The target is the nitroreductase TM1586 domain-containing protein of Finegoldia magna.

Target sequence: MSKAKIEYYSKKINSAILAEAILPNLKRKIVAVKFLKNKNDYDRYKAVELRKPINYCQMIKAASSGNIVKATEKDFLCKSGALALGLLDVDEKNSNGENWARLGLHESSKISSEVRKNSGFLAEKNYAVLIGSASSFPDNPDVYIIILEPYSAMRVVQGYTYHYGRNNNISLVGNMAICQESTANQMLNKDINISMLCVGTRHKAGWKDNEMSIGIHRDKFNKTIDGIFQTINIMEDDKNKKLIVDNLKKIGIEYPIKYSYNYYMDV

Starting nanobody, numbered sequentially along the chain: EVQLVESGGGLVQPGGSLTLSCAASGFTFSSYDMAWYRQAPGKKRELVAYILYDGIEAYMKSVKGRFTISRDNAKNSVYLQMNSLRAEDTAVYYCAARLDGSFDYYWGQGTLVTVSS

The predicted pose of the binder on its target:
Amino acid sequence: MSKAKIEYYSKKINSAILAEAILPNLKRKIVAVKFLKNKNDYDRYKAVELRKPINYCQMIKAASSGNIVKATEKDFLCKSGALALGLLDVDEKNSNGENWARLGLHESSKISSEVRKNSGFLAEKNYAVLIGSASSFPDNPDVYIIILEPYSAMRVVQGYTYHYGRNNNISLVGNMAICQESTANQMLNKDINISMLCVGTRHKAGWKDNEMSIGIHRDKFNKTIDGIFQTINIMEDDKNKKLIVDNLKKIGIEYPIKYSYNYYMDV
Amino acid sequence: EVQLVESGGGLVQPGGSLTLSCAASGFTFSSYDMAWYRQAPGKKRELVAYILYDGIEAYMKSVKGRFTISRDNAKNSVYLQMNSLRAEDTAVYYCAARLDGSFDYYWGQGTLVTVSS
């Protein structure tokens, strides 16, 4: 299949469906998040509502299994997460990093303040979030979140750089991982970011030690996935190529696969 | 072999209560998310409530506050307590199970609930 035909197919298929087919080691569905501005928007979407508050990272993990949920500030056990997403009015102490300094997360109030200032929380007020599987999401999401292992993360980064070149906006703290590093950051920068997660995500939401996340703003998602698609032959080994071919056939795509061919064949 | 067997359906008057049960076998129950769906005549099957493997409960707005989903991992069972029943709750109710990393549900055969005066 020529480059033009490959590009044509990648544009016609839902990019989350395509991504799940061409990332054969992915263990979880890609998650989509949409910010809802008011009660009318909240009421429009058919989704379950939580009985008790939970952490945002638990909502994202549940959605990665195919569940769809909508949540207001009342559903957030993690108030810092609600602040990051614009669901709560800004509390000056939380917005200036004083709480983090008191907890001992940073050596000083000065360091804590700079970390918080540069992390960025959404200033725009939001009423709720809609969270679900990207492949069956009922509208255009704002951010895509991929929970994945390092090999698949490498492929996503390679797909991104295929079209966009070097990313200069990756920022990490190791705290507020899903709500800030994989969601709010993407809204602020309209770009991709990588999170190595945090202890809250791993211990409270039960994400595995070998898992990480990548959040991608909607403006960058389709071309990032297309970049993965365009680079299958040069990047993947034959084992993964066989899995990808089988997955693509299931969604109606015949890919011009090249076996025993990749960047490292001379090794 | 995965098996889900619902029970407890029947005829009940508006305002009444009913408890549905679903016995599961053929898989590691404590690792699965469980759900109740329903299908009214002439309508598509719709989600009612779910309870995740770690106990997180979520409900559709139409049943929140009236229905309670619960699970007993020792008995491999999921339950739906239905209170303050209304005529619009009339449907066949299905138990469903989903493993993380599997995108399809396993389904029971359903149990009929009729709410009529």
């Amino acid at each position: 299949m020529s480059k033009a035909k490959i590009e044509y197919y990648s544009k016609k298929i839902n990019s989350a469906i395509l991504a799940e087919a061409i990332l054969p080691n992915l263990k979880r569905k890609i998650v989509a998040v949409k910010f809802l501005k008011n009660k009318n928007d909240y009421d429009r979407y058919k989704a379950v509502e939580l009985r008790k508050p939970i952490n945002y990272c638990q909502m994202i993990k549940a959605a990665s299994s195919g569940n769809i949920v909508k949540a207001t500030e009342k559903d957030f056990l993690c108030k810092s997460g609600a602040l990051a997403l614009g669901l709560l009015d800004v509390d000056e102490k939380n917005s200036n990093g004083e709480n983090w300094a008191r907890l001992g997360l940073h050596e000083s109030s000065k360091i804590s303040s700079e970390v918080r200032k540069n992390s960025g929380f959404l200033a725009e007020k939001n009423y709720a979030v809609l969270i679900g599987s990207a492949s069956s999401f009922p509208d255009n999401p704002d951010v895509y979140i991929i929970i994945l292992e390092p090999y698949s993360a490498m492929r996503v980064v390679q797909g991104y750089t295929y079209h966009y070149g070097r990313n200069n906006n990756i920022s990490l703290v190791g705290n507020m991982a899903i709500c800030q590093e994989s969601t709010a950051n993407q809204m602020l920068n309209k770009d991709i970011n990588i999170s190595m997660l945090c202890v809250g995500t791993r211990h409270k939401a039960g994400w595995k030690d070998n898992e990480m996340s990548i959040g991608i703003h909607r403006d960058k998602f389709n071309k990032t996935i297309d970049g993965i698609f365009q680079t299958i032959n040069i990047m993947e080994d034959d084992k993964n190529k066989k899995l990808i071919v089988d997955n693509l056939k299931k969604i109606g795509i015949e890919y011009p696969i090249k076996y025993s061919y990749n960047y490292y064949m001379d090794v | 072999e995965v098996q889900l067997v619902e029970s407890g359906g029947g005829l009940v008057q508006p305002g009444g209560s009913l408890t549905l049960s679903c016995a599961a076998s053929g898989f590691t129950f404590s690792s699965y998310d469980m759900a109740w769906y329903r299908q009214a005549p002439g309508k598509k099957r719709e989600l009612v409530a779910y309870i995740l493997y770690d106990g997180i409960e979520a409900y559709m707005k139409s049943v929140k506050g009236r229905f309670t989903i619960s699970r007993d991992n020792a008995k491999n069972s999921v339950y739906l307590q239905m209170n303050s029943l209304r005529a619009e709750d009339t449907a066949v109710y299905y138990c469903a199970a989903r493993l993380d990393g599997s995108f399809d549900y396993y389904w029971g055969q359903g149990t009929l609930v009729t709410v009529s005066s």

Every structure and binding outcome here is a computer prediction, not a measurement.

Q: What does Y50F/Y53T do in the binder's CDR2? Y50 rests against target V48 and N67, and Y53 hydrogen-bonds to target K61.

A: The mutant outperforms the starting design in silico and becomes the current lead. F50 keeps the tyrosine's partners and adds target V69, T53 makes no lasting contact, and binder K61 now meets target E49. A ring without a hydroxyl may suit the greasy valines better, but this mutant cannot separate the two edits.

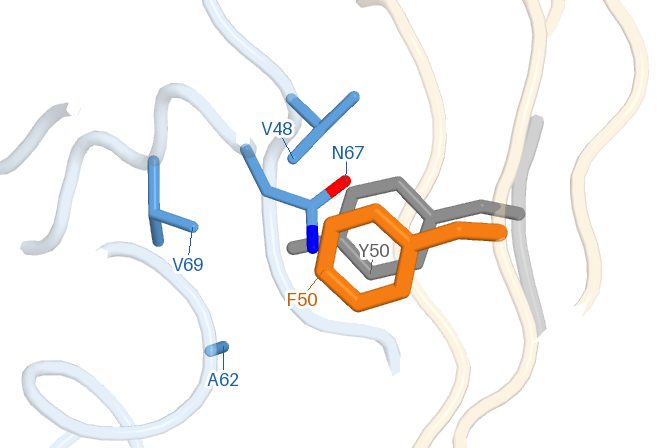
Y50F beside target V48, A62, N67 and V69, with the old side chain gray, the new one orange and target residues blue. Each close-up shows one of several predicted models, with close polar atoms joined by dashes; a bond that most other predictions lack is treated as absent in the text.

Q: How does E57Y/F103D fare? Binder E57, in CDR2, holds target R51 by a salt bridge and a backbone hydrogen bond, while F103, in CDR3, lies against target R28 and K29.

A: It is far less likely to bind, by the model, than the current lead. No reliable placement emerges. Losing the charge pair, the aromatic packing or both could be responsible.

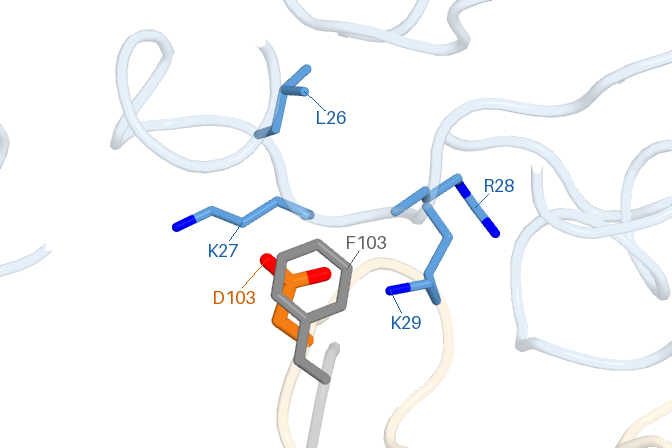
F103D with target L26, K27, R28 and K29.

Q: What about D54L/G101E? Binder D54, in CDR2, only grazes target Q58 and K204, as does G101, in CDR3, with target K27 and R28.

A: This pair comes out far behind in the prediction and is dropped. The model cannot place it convincingly, and the faint original contacts do not explain why. Glycine may allow a loop shape that glutamate resists.

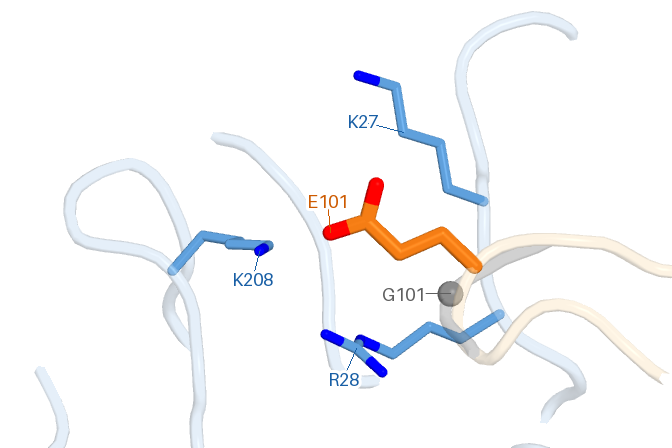
G101E with target K27, R28 and K208.

Q: What happens with I56H/A58I, in the binder's CDR2? I56 leans on target I54 and Q58, and A58 sits against target V48 and L50.

A: The edits are predicted to destabilize the complex greatly, leaving no clear binding arrangement, and neither is kept. Histidine may be too polar beside target I54, or isoleucine too bulky for the alanine's space.

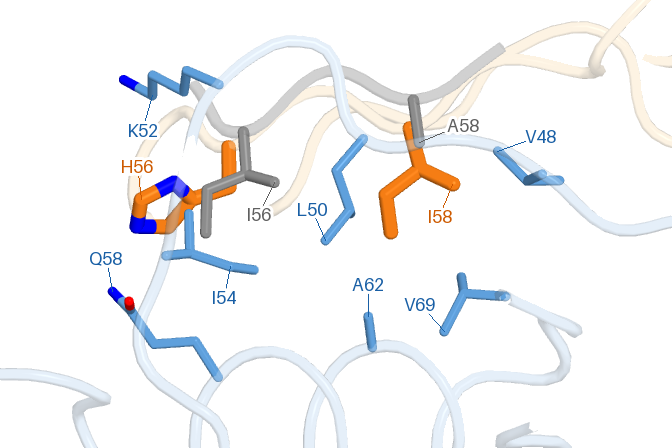
I56H/A58I among target V48, L50, I54, Q58, A62 and V69.

Q: What is the effect of Y105R, in the binder's CDR3? The tyrosine touches target K29 and hydrogen-bonds to the backbone of target S65.

A: By the model, this mutant is more likely to bind, and it becomes the current lead. R105 merely brushes target S65, and binder K61 no longer rests on target E49, so the contacts do not account for the gain.

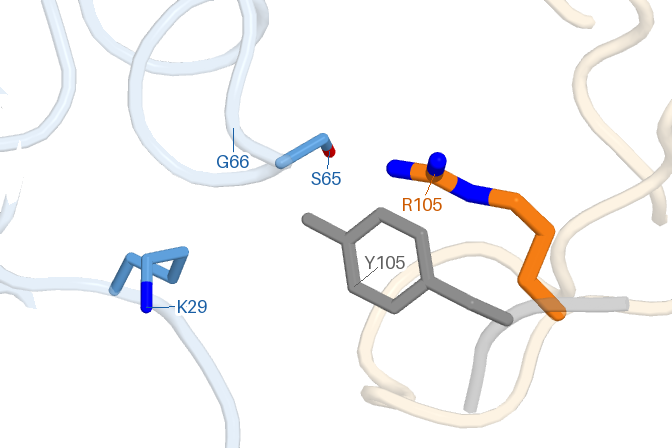
Y105R near target K29, S65 and G66.

Q: And T53Y, which returns binder position 53 to tyrosine? The threonine has no regular partner on the target.

A: The edit is predicted to stabilize the complex and joins the current lead. Y53 again hydrogen-bonds to target K61, which threonine is probably too short to reach. This suggests that Y50F supplied the first mutant's advantage.

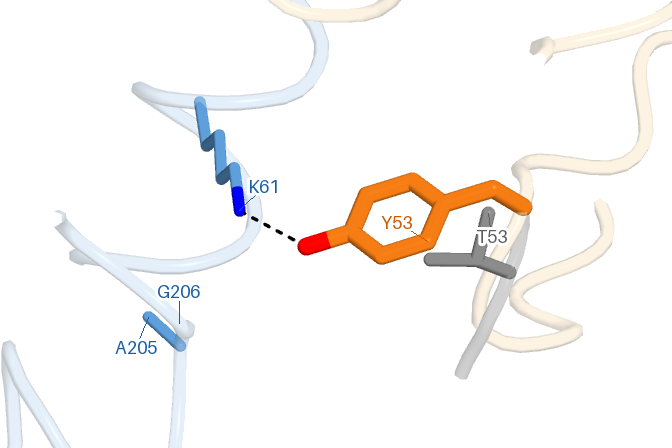
T53Y with target K61, A205 and G206.

Q: How does A58T compare? The binder's alanine points its methyl group at target V48 and L50.

A: It underperforms severely in silico, so alanine stays. The model finds no dependable fit. Threonine adds a branch and a hydroxyl, and this nonpolar spot on a target strand probably has little room for them.

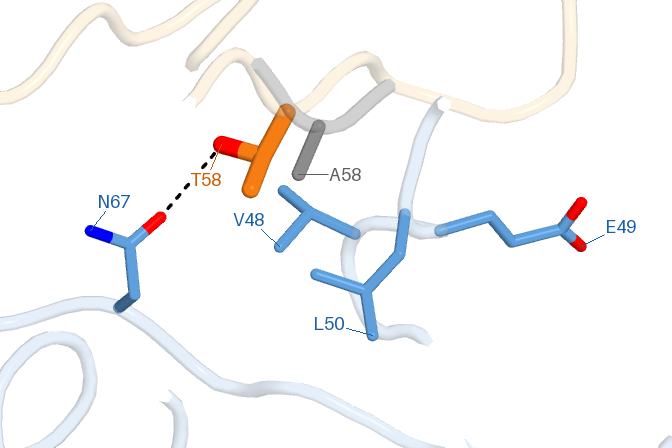
A58T with target V48, E49, L50 and N67.

Q: What does F103I do in CDR3? In the current lead, the binder's phenylalanine spans target loop residues K27, R28 and K29.

A: The mutant comes out behind in the prediction and is set aside. I103 touches only target R28, although binder K61 gains a salt bridge with target D43. A flat aromatic ring likely covers these long, positively charged side chains better than a compact, branched one.

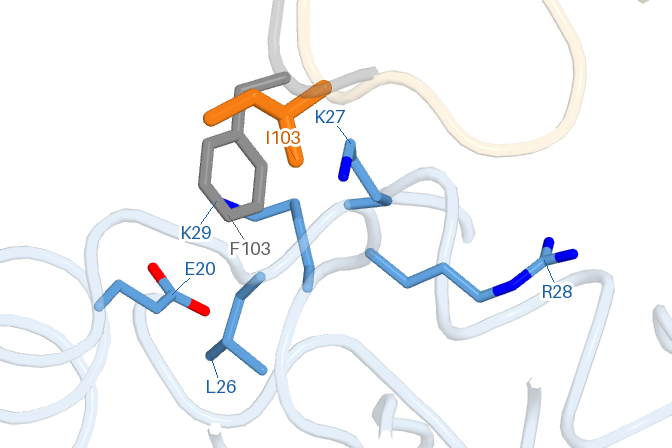
F103I with target E20, L26, K27, R28 and K29.

Q: What follows from F50Y/F103W? Binder F50 contacts target V48, N67 and V69, and F103 lies along target K27, R28 and K29.

A: The prediction puts this mutant far behind the current lead, with no trustworthy bound structure. Returning a hydroxyl to the valine patch may be costly, though this result alone cannot clear the tryptophan.

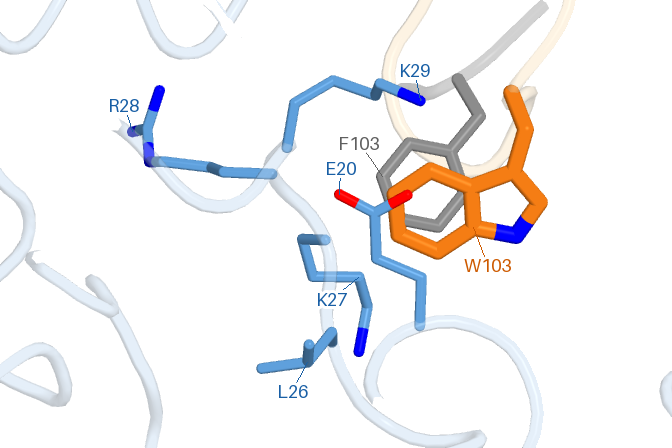
F103W with target E20, L26, K27, R28 and K29.

Q: Where does A58F/R105S stand? Binder A58 sits on target V48 and L50, while R105 skims target S65 and G66.

A: It underperforms in silico by a wide margin, and the current lead is unchanged. F58 keeps the alanine's partners and also reaches target A62 and V69, while S105 has no consistent partner. More contact need not mean a better fit: the ring may crowd the interface, though the serine could share the blame.

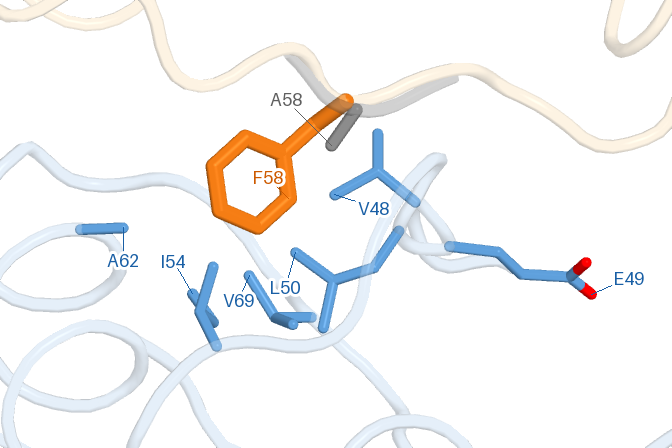
A58F among target V48, L50, I54, A62 and V69.

Q: What comes of F103W/R105E, both in the binder's CDR3? F103 covers target K27, R28 and K29, and R105 makes only glancing contact with target S65 and G66.

A: This pair comes out ahead in the prediction and becomes the current lead. W103 keeps the ring's partners, extends to target E20 and hydrogen-bonds to the backbone of target L26. E105 makes no lasting contact. Elsewhere, binder K61 forms a salt bridge with target D43, and binder D100 settles against target K61. Tryptophan's wider ring and NH group plausibly help, and glutamate may suit the positive surroundings, but neither edit is tested alone. The result also casts suspicion on F50Y in the earlier tryptophan mutant.

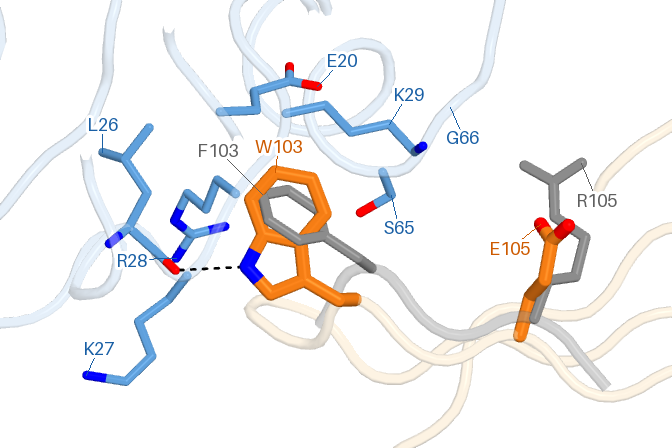
F103W/R105E with target E20, L26, K27, R28, K29, S65 and G66.

Q: How about Y59A, in the binder's CDR2? The tyrosine lies against target R51, and its backbone hydrogen-bonds to that of target E49.

A: The mutant is less likely to bind, by the model, so tyrosine stays. A59 keeps the backbone bond but loses the contact with target R51. Binder L47 now touches target N67, and binder K61 target E49, apparently without making up for the missing ring.

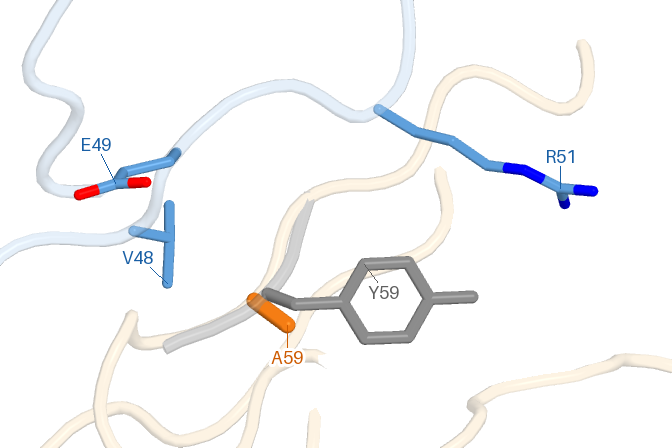
Y59A with target V48, E49 and R51.

Q: What is the result of R98Y, in the binder's CDR3? The arginine rests on target S65 and hydrogen-bonds to its backbone.

A: The edit is predicted to destabilize the complex severely and is not kept. No convincing arrangement is found. A rigid tyrosine probably cannot reproduce the bond that the long, flexible arginine donates.

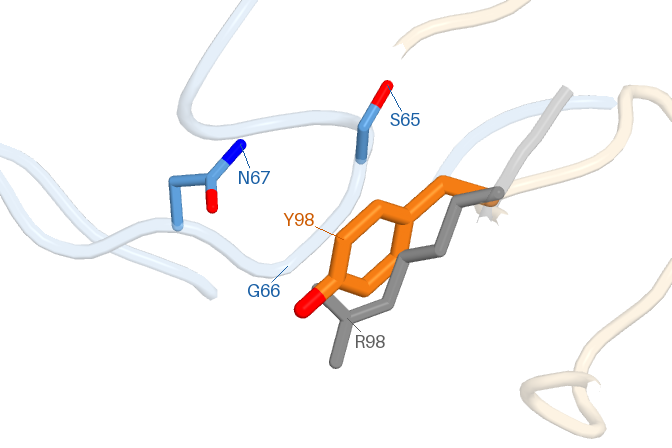
R98Y with target S65, G66 and N67.

Q: How does D33E fare in the binder's CDR1? The aspartate only just reaches target S65.

A: In silico, it underperforms the current lead and is dropped. E33 hydrogen-bonds to target S65 and N67, but binder D100 stops resting against target K61. The longer side chain may gain its bonds at the cost of disturbing the neighboring fit.

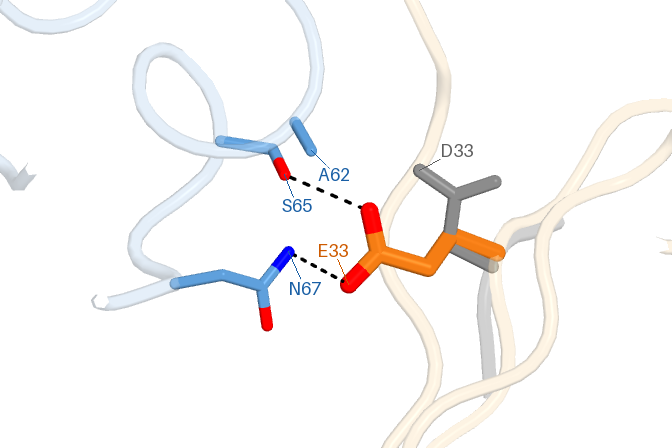
D33E with target A62, S65 and N67.

Q: What happens with F50Y/S102Y? Binder F50 meets target V48, N67 and V69, and S102, in CDR3, shares a backbone hydrogen bond with target K27.

A: By the model, this mutant is far less likely to bind, and neither edit is kept. Its position on the target is uncertain. Both mutants carrying F50Y fare badly, which points toward the hydroxyl, but a bulky residue at 102 could also upset the backbone pairing.

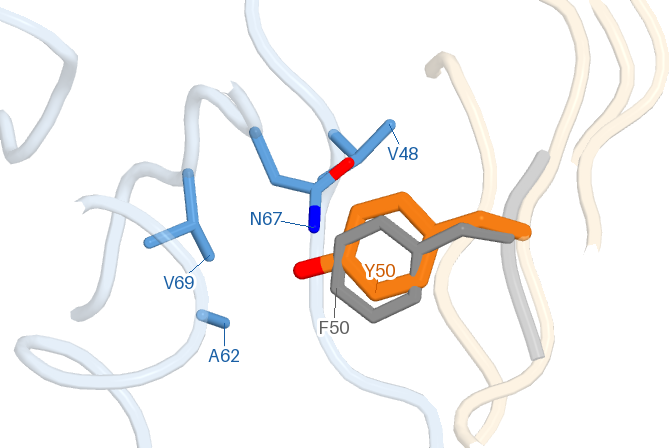
F50Y with target V48, A62, N67 and V69.

The best design overall is the current lead reached with F103W/R105E. It differs from the start by Y50F/F103W/Y105E and comes out far ahead of it in the prediction, with moderate confidence in the modelled interface.

Final sequence: EVQLVESGGGLVQPGGSLTLSCAASGFTFSSYDMAWYRQAPGKKRELVAFILYDGIEAYMKSVKGRFTISRDNAKNSVYLQMNSLRAEDTAVYYCAARLDGSWDEYWGQGTLVTVSS

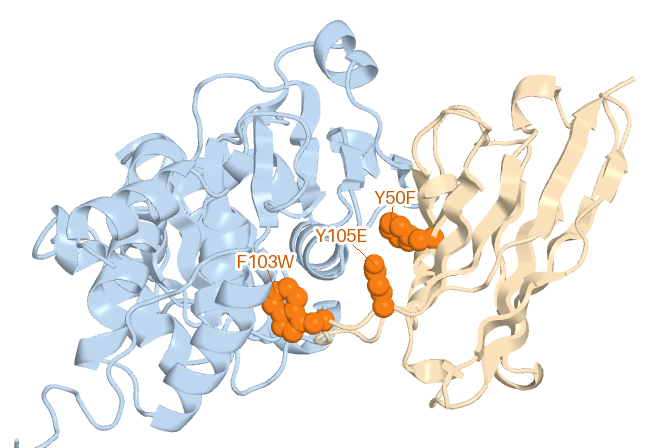
The whole final complex, with the target pale blue, the binder pale orange and the side chains that differ from the start as orange spheres.

The predictions favor a binder whose CDR2 runs along target V48 to R51. Binder E57 and Y59 pair with that backbone while offering a negative charge and a ring to target R51. Nearby, the model prefers phenylalanine at binder position 50 for the valine patch, a small alanine at 58, and a tyrosine at 53 that reaches target K61. In CDR3, it favors arginine at 98 for the backbone of target S65 and a broad aromatic at 103 across target K27 to K29, best as tryptophan alongside E105. Binder D100 and S102 add salt bridges and a backbone bond, while position 105 seems to need no firm contact.

The predictions disfavor threonine at binder position 58, losing the ring at 59 or 103, tyrosine at 98 and lengthening D33, even though the last adds hydrogen bonds. Larger side chains at 58 and a hydroxyl at 50 also look unfavorable, although that evidence comes from paired edits.